Shaping a nanobody against a dehydratase medium subunit

The surface covered by the binder in this study combined loops, strands and parts of helices, with charged side chains scattered among hydrophobic ones. It belonged to the medium subunit of a dehydratase from Bacillota, and the binder was a 118-residue nanobody. All structures and binding changes were computed, not measured.

Target sequence: MEGSNTVIDNRPSVKVFYDCDHLSEADFVSVLLGIEEEGIPYDVQAEHCSSVLELAHNASLNSRLGVGVGISKEGIVLQHEKLDKAAPLFKIKLYQTELFRKIGANAARLVKKMPFKVLD

Starting nanobody: EVQLVESGGGLVQPGGSLTLSCAASGFTSDAPMMAWYRQAPGKKRELVAAIIDDIGPLYMDSVKGRFTISRDNAKNSVYLQMNSLRAEDTAVYYCARGGYRGRGPPSWGQGTLVTVSS

In silico complex, binder last:
């Protein structure tokens, strides 16, 4: 079967893992915009997991940049692979939609070692 | 069990400086992260600065260039040098140690109060 145009994308990226049983990408697009506007590659992966801490931890371990974002009904967590699953760097609630773009930007800023935007 | 004790807070004029210290007691294994958080009246506790193993120090925008975090693993201590203090820096400051297996956020001490007032 010739004619496949499949491209294997193995670039280093921030990983965004989300609970696809309860959420869709439309629910957190502003997080992705935050990462994109800071100029860091990201990939989104659907998971069957409701634990935001587990999602973020696993995303960070899957990331060649060591940075993961977890998203579930429990909230949004930004994590680094070196940090304990139970002690993430940032956590916000899903109702804090005004912070989505900022936590996404902070994921990229963690990669770039730039100062974090305030999340209040 | 590890206990964290913050010290060095006080009353200071705007533009002034303070050095906060945090001593950890108990088992002395290195933690991958140590951090300072603060809580102003009526606000939620927020990150100020963190020091993570291979990444080095990270700061919030609001304190970058004014605050410096450092650690001394031999003394199991973390420090926060605060310069050019502003009224909005008024808060109770808490240190935190990452790497614990547990539920929720790191353990907190009583904190140390910093008041910036003219």
């Amino acid at each position: 079967m010739e004619g496949s145009n499949t491209v294997i994308d193995n670039r280093p990226s921030v990983k965004v893992f989300y609970d696809c049983d309860h959420l869709s990408e439309a629910d957190f697009v502003s997080v992705l915009l935050g990462i994109e506007e800071e100029g860091i590659p990201y990939d989104v992966q659907a998971e069957h997991c409701s634990s935001v801490l587990e999602l973020a931890h696993n995303a960070s371990l899957n990331s060649r940049l060591g940075v993961g974002v977890g998203i579930s009904k429990e909230g949004i967590v930004l994590q680094h692979e070196k940090l304990d699953k139970a002690a993430p760097l940032f956590k916000i609630k899903l109702y804090q939609t005004e912070l989505f773009r900022k936590i996404g930007a902070n994921a990229a800023r963690l990669v770039k070692k730039m100062p974090f935007k305030v999340l209040d | 069990e590890v206990q964290l004790v913050e010290s060095g807070g006080g009353l200071v004029q705007p533009g002034g400086s303070l050095t906060l210290s945090c001593a950890a007691s108990g088992f002395t294994s290195d933690a991958p992260m140590m951090a300072w958080y603060r809580q102003a009246p009526g606000k939620k506790r927020e990150l100020v600065a963190a020091i993570i193993d291979d990444i080095g120090p990270l700061y919030m925008d609001s304190v970058k260039g004014r605050f410096t975090i450092s650690r001394d693993n031999a003394k199991n201590s973390v420090y926060l040098q605060m310069n050019s203090l502003r009224a909005e820096d008024t808060a109770v400051y808490y240190c935190a140690r990452g790497g614990y297996r547990g539920r929720g956020p790191p353990s907190w001490g009583q904190g140390t109060l910093v008041t910036v007032s003219s």

Each design made substitutions in the best nanobody so far, called the incumbent, and was compared with it. Residues are the binder's unless marked as the target's.

1. R103S replaced an arginine in CDR3, the third binding loop, of the starting nanobody, which could not be placed reliably on the target. The mutant was predicted to bind far more avidly and became the incumbent. S103 made no consistent contact, so the benefit may have come from removing a bulky, positive side chain.

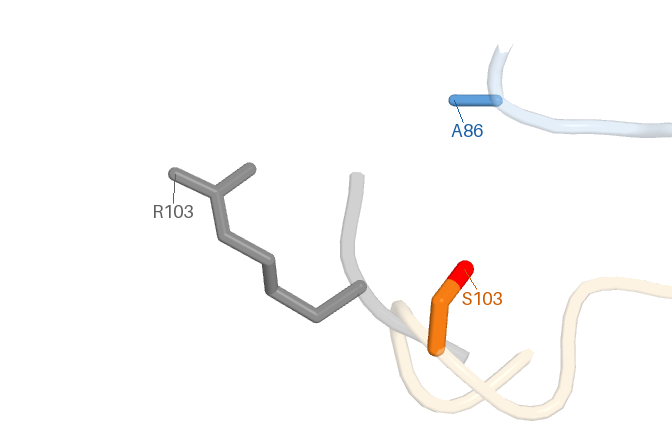
R103S near target A86, with the old binder overlaid on the new pose, the old side chain gray, the new one orange and the target blue. Here and below, any dashes link polar atoms that lie close in one sampled model; some don't hold up in repeat predictions, and the text doesn't count them.

2. G98I added a side chain at a CDR3 glycine that had no stable contact. Predicted binding was greatly enhanced, and the substitution was kept. I98 packed against target L83 and A87, probably filling a hydrophobic gap. Elsewhere, P32 reached target L83, while D53 gained packing and a salt bridge with target K82.

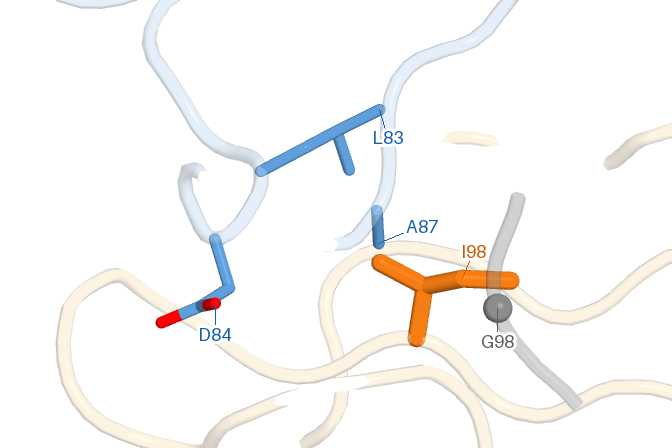
G98I beside target L83, D84 and A87.

3. S103K, G104A and P106E altered CDR3, where the backbones of S103 and G104 now hydrogen-bonded to target D84 and P106 rested on target A87. The computed verdict was strongly detrimental, and the incumbent stayed. Both hydrogen bonds vanished and E106 only grazed target A87, suggesting a displaced loop, though no single substitution could be blamed.

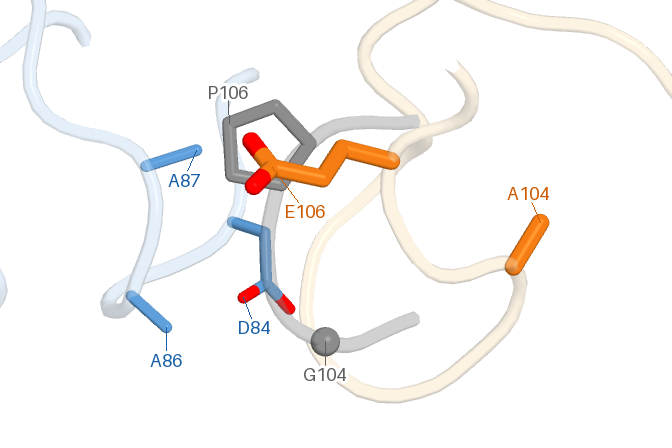
P106E and G104A with target D84, A86 and A87.

4. D53Y replaced the CDR2 aspartate paired with target K82. The mutant was expected to bind less avidly and was dropped. Tyrosine hardly reached the lysine, and its neutral ring could not form the salt bridge, which likely explained the loss.

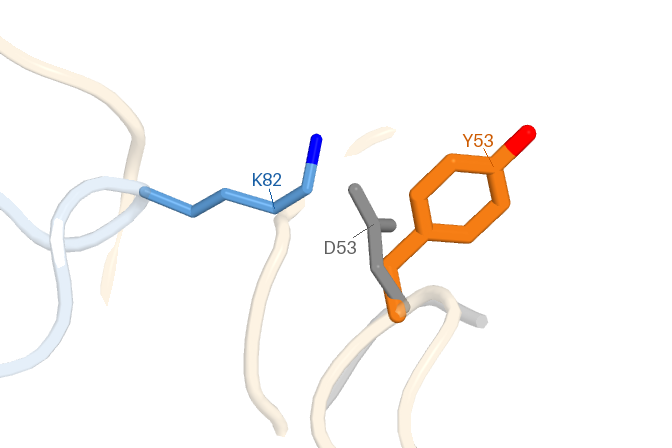
D53Y beside target K82.

5. P105M exchanged a CDR3 proline that lay against target A86. Modelled binding was diminished, so proline stayed. Methionine only brushed that alanine; a flexible chain apparently suited this spot less than a compact ring.

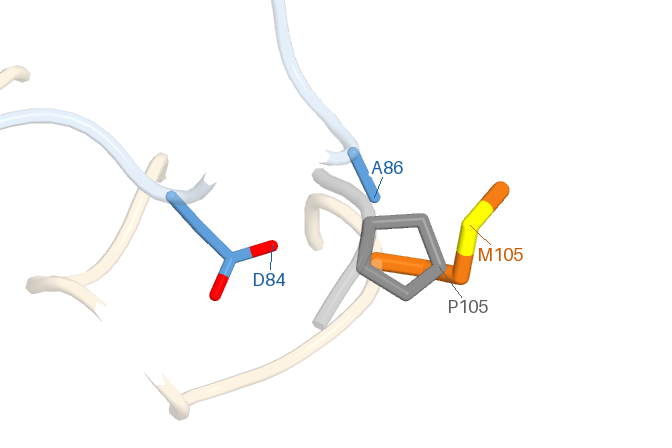
P105M with target D84 and A86.

6. S29D put a negative charge on a CDR1 position with no lasting target contact. The change was computed to be inconsequential and was not kept. Aspartate found no partner either, consistent with a position outside the interface.

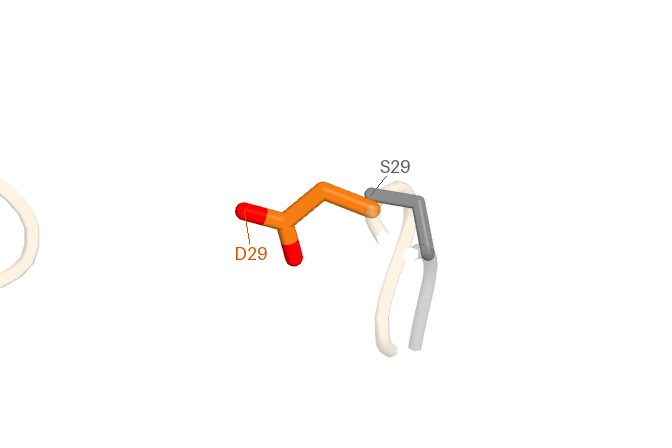
S29D, with no target residue near enough to draw.

7. P105G removed the proline ring that touched target A86. The mutant was predicted to bind less avidly and was set aside. Glycine traded that packing for a backbone hydrogen bond to target D84. Since larger and smaller replacements both fell short, proline's shape or rigidity probably mattered.

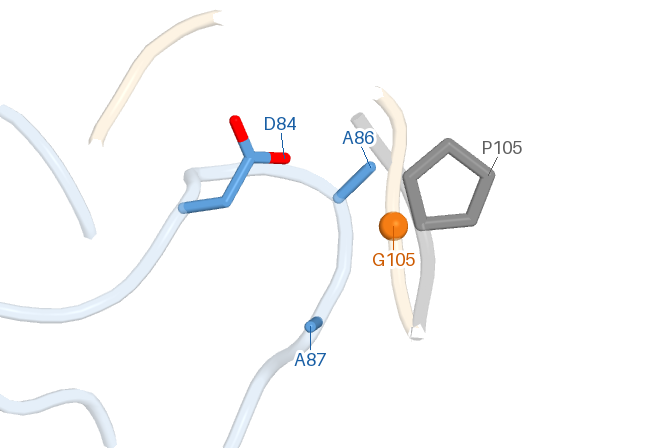
P105G with target D84, A86 and A87.

8. D53W, Y100N and G102H came together. D53 had paired with target K82, Y100 had skimmed target K82 and D84, and the G102 backbone had bonded to the latter. Predicted binding was sharply diminished, and the design was discarded. The salt bridge and hydrogen bond disappeared, as did packing of P32 on target L83 and R101 on target H57 and L61. Losing the charge pair plausibly contributed, as in design 4.

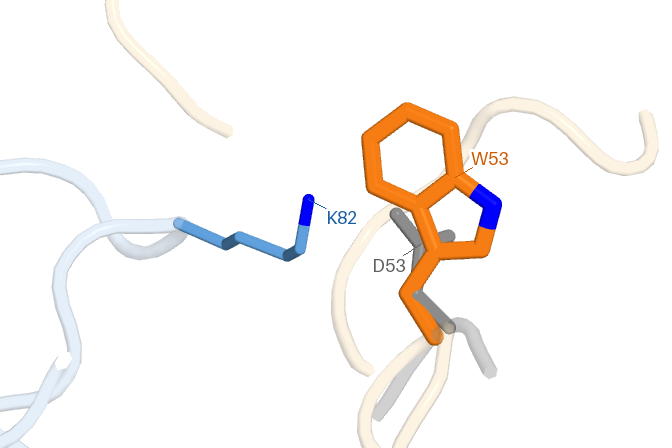
D53W beside target K82.

9. I55T shortened a CDR2 side chain lying against target H80 and K113. The modelled effect was negligible, and isoleucine stayed. The more polar threonine held only target K113, suggesting that the histidine contact added little.

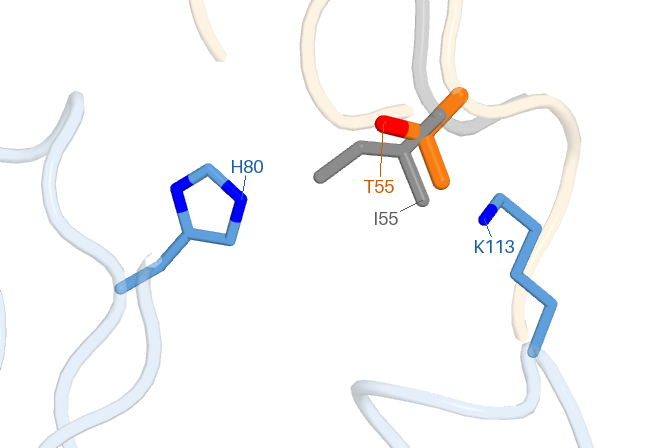
I55T with target H80 and K113.

10. A31P, P32A and D54G changed CDR1 and CDR2. Of the old residues, only P32 had steady contacts, with target K82 and L83. The mutant was predicted to bind more avidly and became the incumbent. P31 had no regular partner, while the other changes centered on target K82: A32 kept only this contact, G54 grazed it, Y100 packed against it, and D53 exchanged packing for a backbone hydrogen bond. The loops may have fitted the lysine better, but no substitution was tested alone.

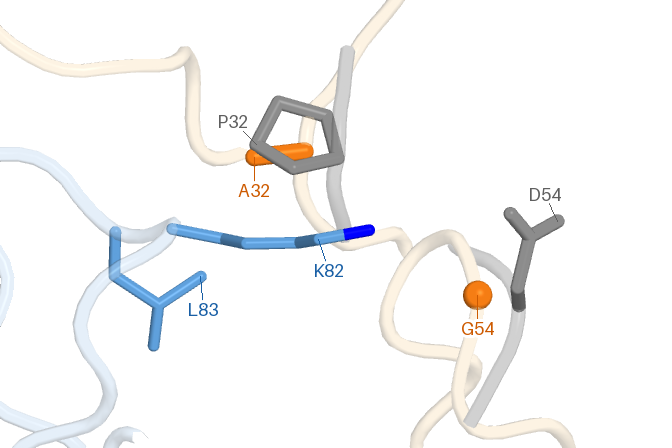
P32A and D54G with target K82 and L83.

11. G102D replaced a glycine whose backbone bonded to target D84. Predicted binding was essentially preserved, and the incumbent stood. The bond survived despite the added negative charge, presumably because it relied on the main chain.

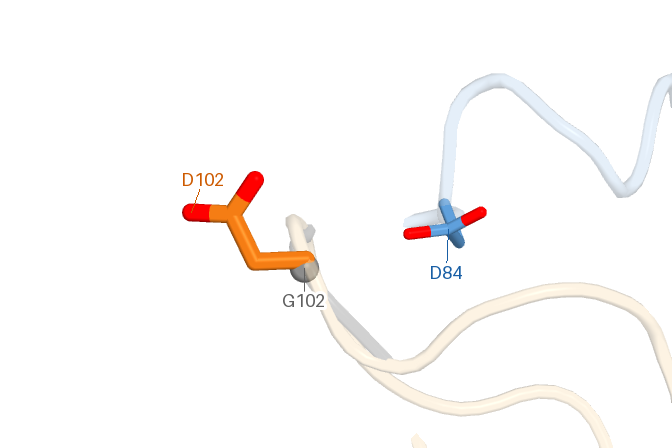
G102D beside target D84.

12. L58Q, G99W and P105M were combined. L58 in CDR2 had leaned on target K113 and F116, G99 had bonded backbone to backbone with target D84, and P105 had touched target A86. The computed verdict was heavily detrimental, and none was kept. Q58 and W99 retained their contacts, and new hydrogen bonds joined Q58 to the backbone of target M114 and R101 to that of target K82. M105 again lost most of its packing, but the contacts did not explain so large a drop.

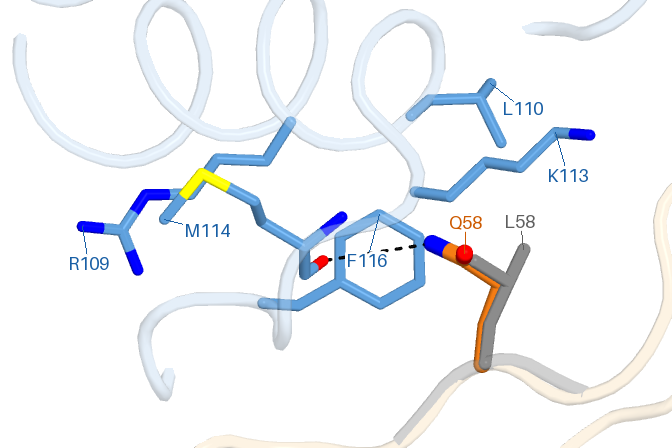
L58Q with target R109, L110, K113, M114 and F116.

13. R101V replaced a CDR3 arginine resting against target H57. The mutant was expected to bind about as well as the incumbent, which stayed. Valine made the same contact, so the positive charge seemed dispensable.

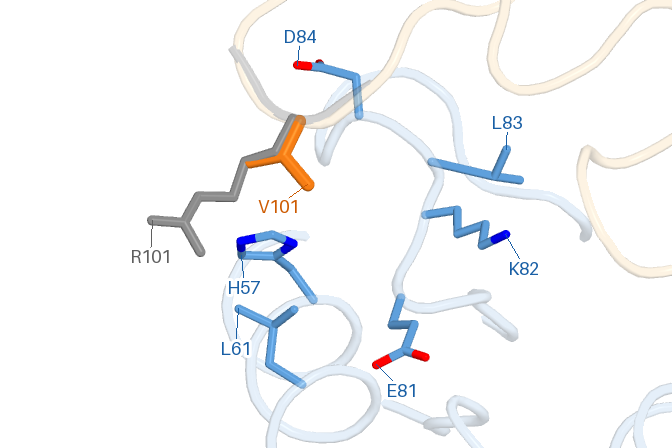
R101V with target H57, L61 and E81 through D84.

14. L58R, G102A and S103G changed the leucine against target K113 and F116 and two backbone partners of target D84. Modelled binding was greatly diminished, and the design was rejected. Those contacts persisted, and R58 added packing and a hydrogen bond with target L110. However, D53 lost its salt bridge, I55 left target K113 and P105 left target A86, perhaps because the whole binder shifted.

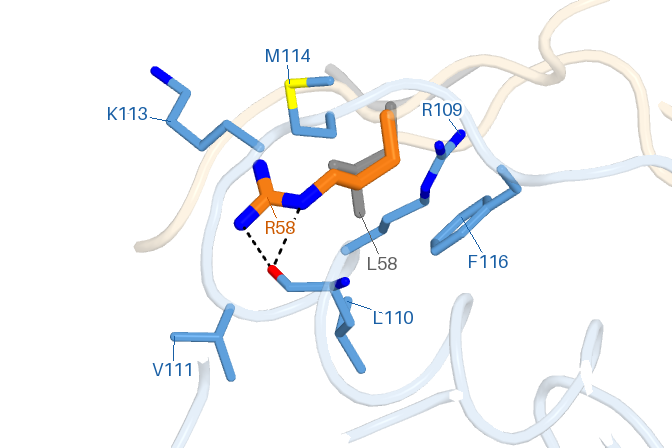
L58R with target R109, L110, V111, K113, M114 and F116.

15. I98G removed the side chain nestled against target L83 and A87. The reversal was computed to be detrimental, so isoleucine remained. Glycine held neither contact, A32 left target K82, and I52 replaced M33 against target L89. This supported a role for I98 as a hydrophobic anchor.

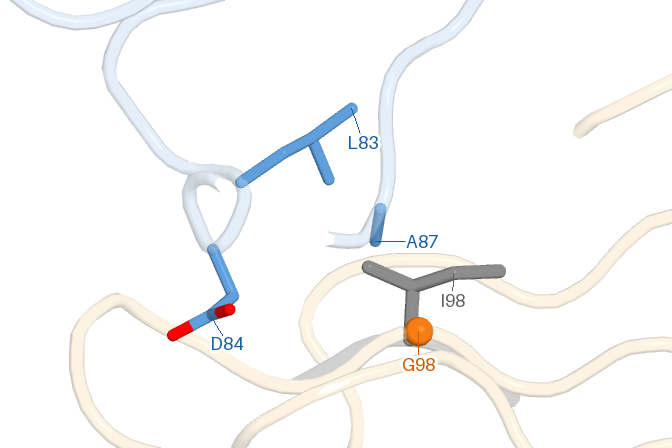
I98G with target L83, D84 and A87.

16. P106Y replaced the proline on target A87. The mutant was predicted to bind less avidly and was not adopted. Tyrosine kept the packing and added a hydrogen bond to the backbone of target P88, so contacts alone did not explain the loss. Proline may have helped hold the loop's shape.

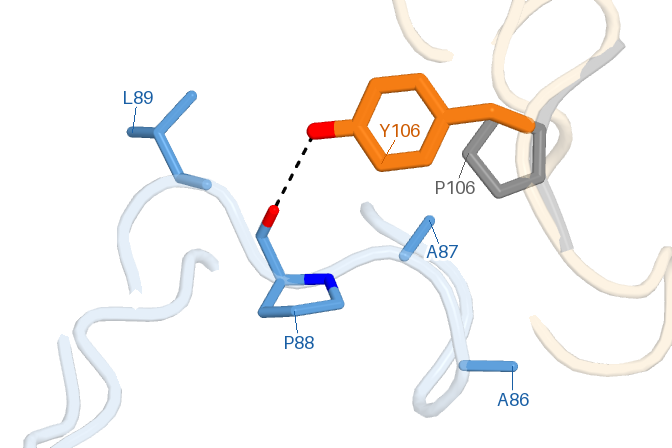
P106Y with target A86, A87, P88 and L89.

17. I98W enlarged the side chain touching target L83 and A87. Predicted binding was diminished, and isoleucine was retained. Tryptophan met both residues and hydrogen-bonded to the backbone of target A87. With glycine also disfavored, the site seemed to prefer intermediate bulk.

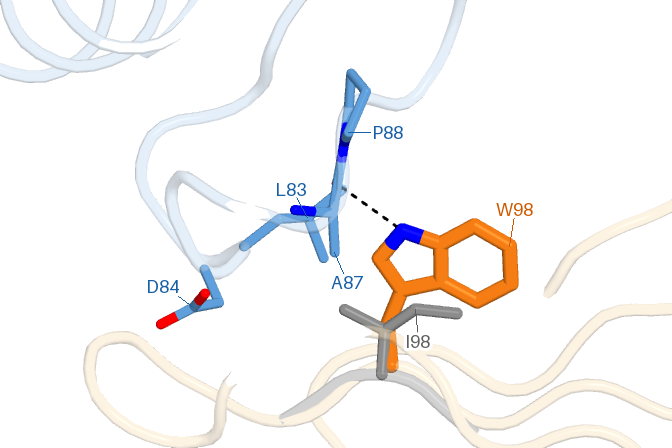
I98W with target L83, D84, A87 and P88.

18. A32P, G99S and R101G altered residues that contacted target K82, the backbone of target D84 and target H57, respectively. The computed verdict was severely detrimental, and the incumbent stood. The variant could not be positioned reliably on the target, leaving no contacts from which to assign a cause.

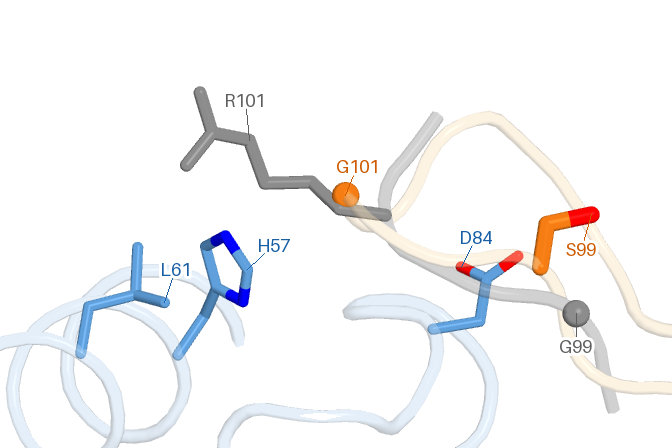
R101G and G99S with target H57, L61 and D84.

The best nanobody overall was design 10, carrying A31P, P32A, D54G, G98I and R103S. It had a confidently modelled interface and was predicted to bind far better than the start.

Final nanobody: EVQLVESGGGLVQPGGSLTLSCAASGFTSDPAMMAWYRQAPGKKRELVAAIIDGIGPLYMDSVKGRFTISRDNAKNSVYLQMNSLRAEDTAVYYCARIGYRGSGPPSWGQGTLVTVSS

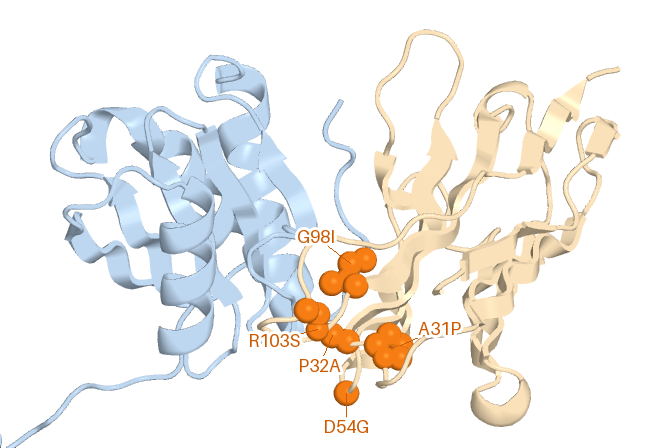
The final complex, with the target pale blue, the binder pale orange and side chains that differ from the start as orange spheres.

The predictions favored a binder that gripped the target loop from K82 to A87. That meant a medium-sized hydrophobic side chain at 98 against target L83 and A87, aspartate at 53 for target K82, and prolines at 105 and 106 against target A86 and A87. The backbones of G99, G102, S103 and G104 bonded to target D84, with serine much preferred to arginine at 103.

A second, largely untested patch placed L47, L58 and M60 around target F116, bonded the Y59 and D61 backbones to that residue, and paired D61 with target R109. Positions 29, 55, 101 and 102 each tolerated a single substitution without gain. The predictions argued against an aromatic ring at 53, too little or too much bulk at 98, and replacing either CDR3 proline, even when the newcomer offered an extra hydrogen bond.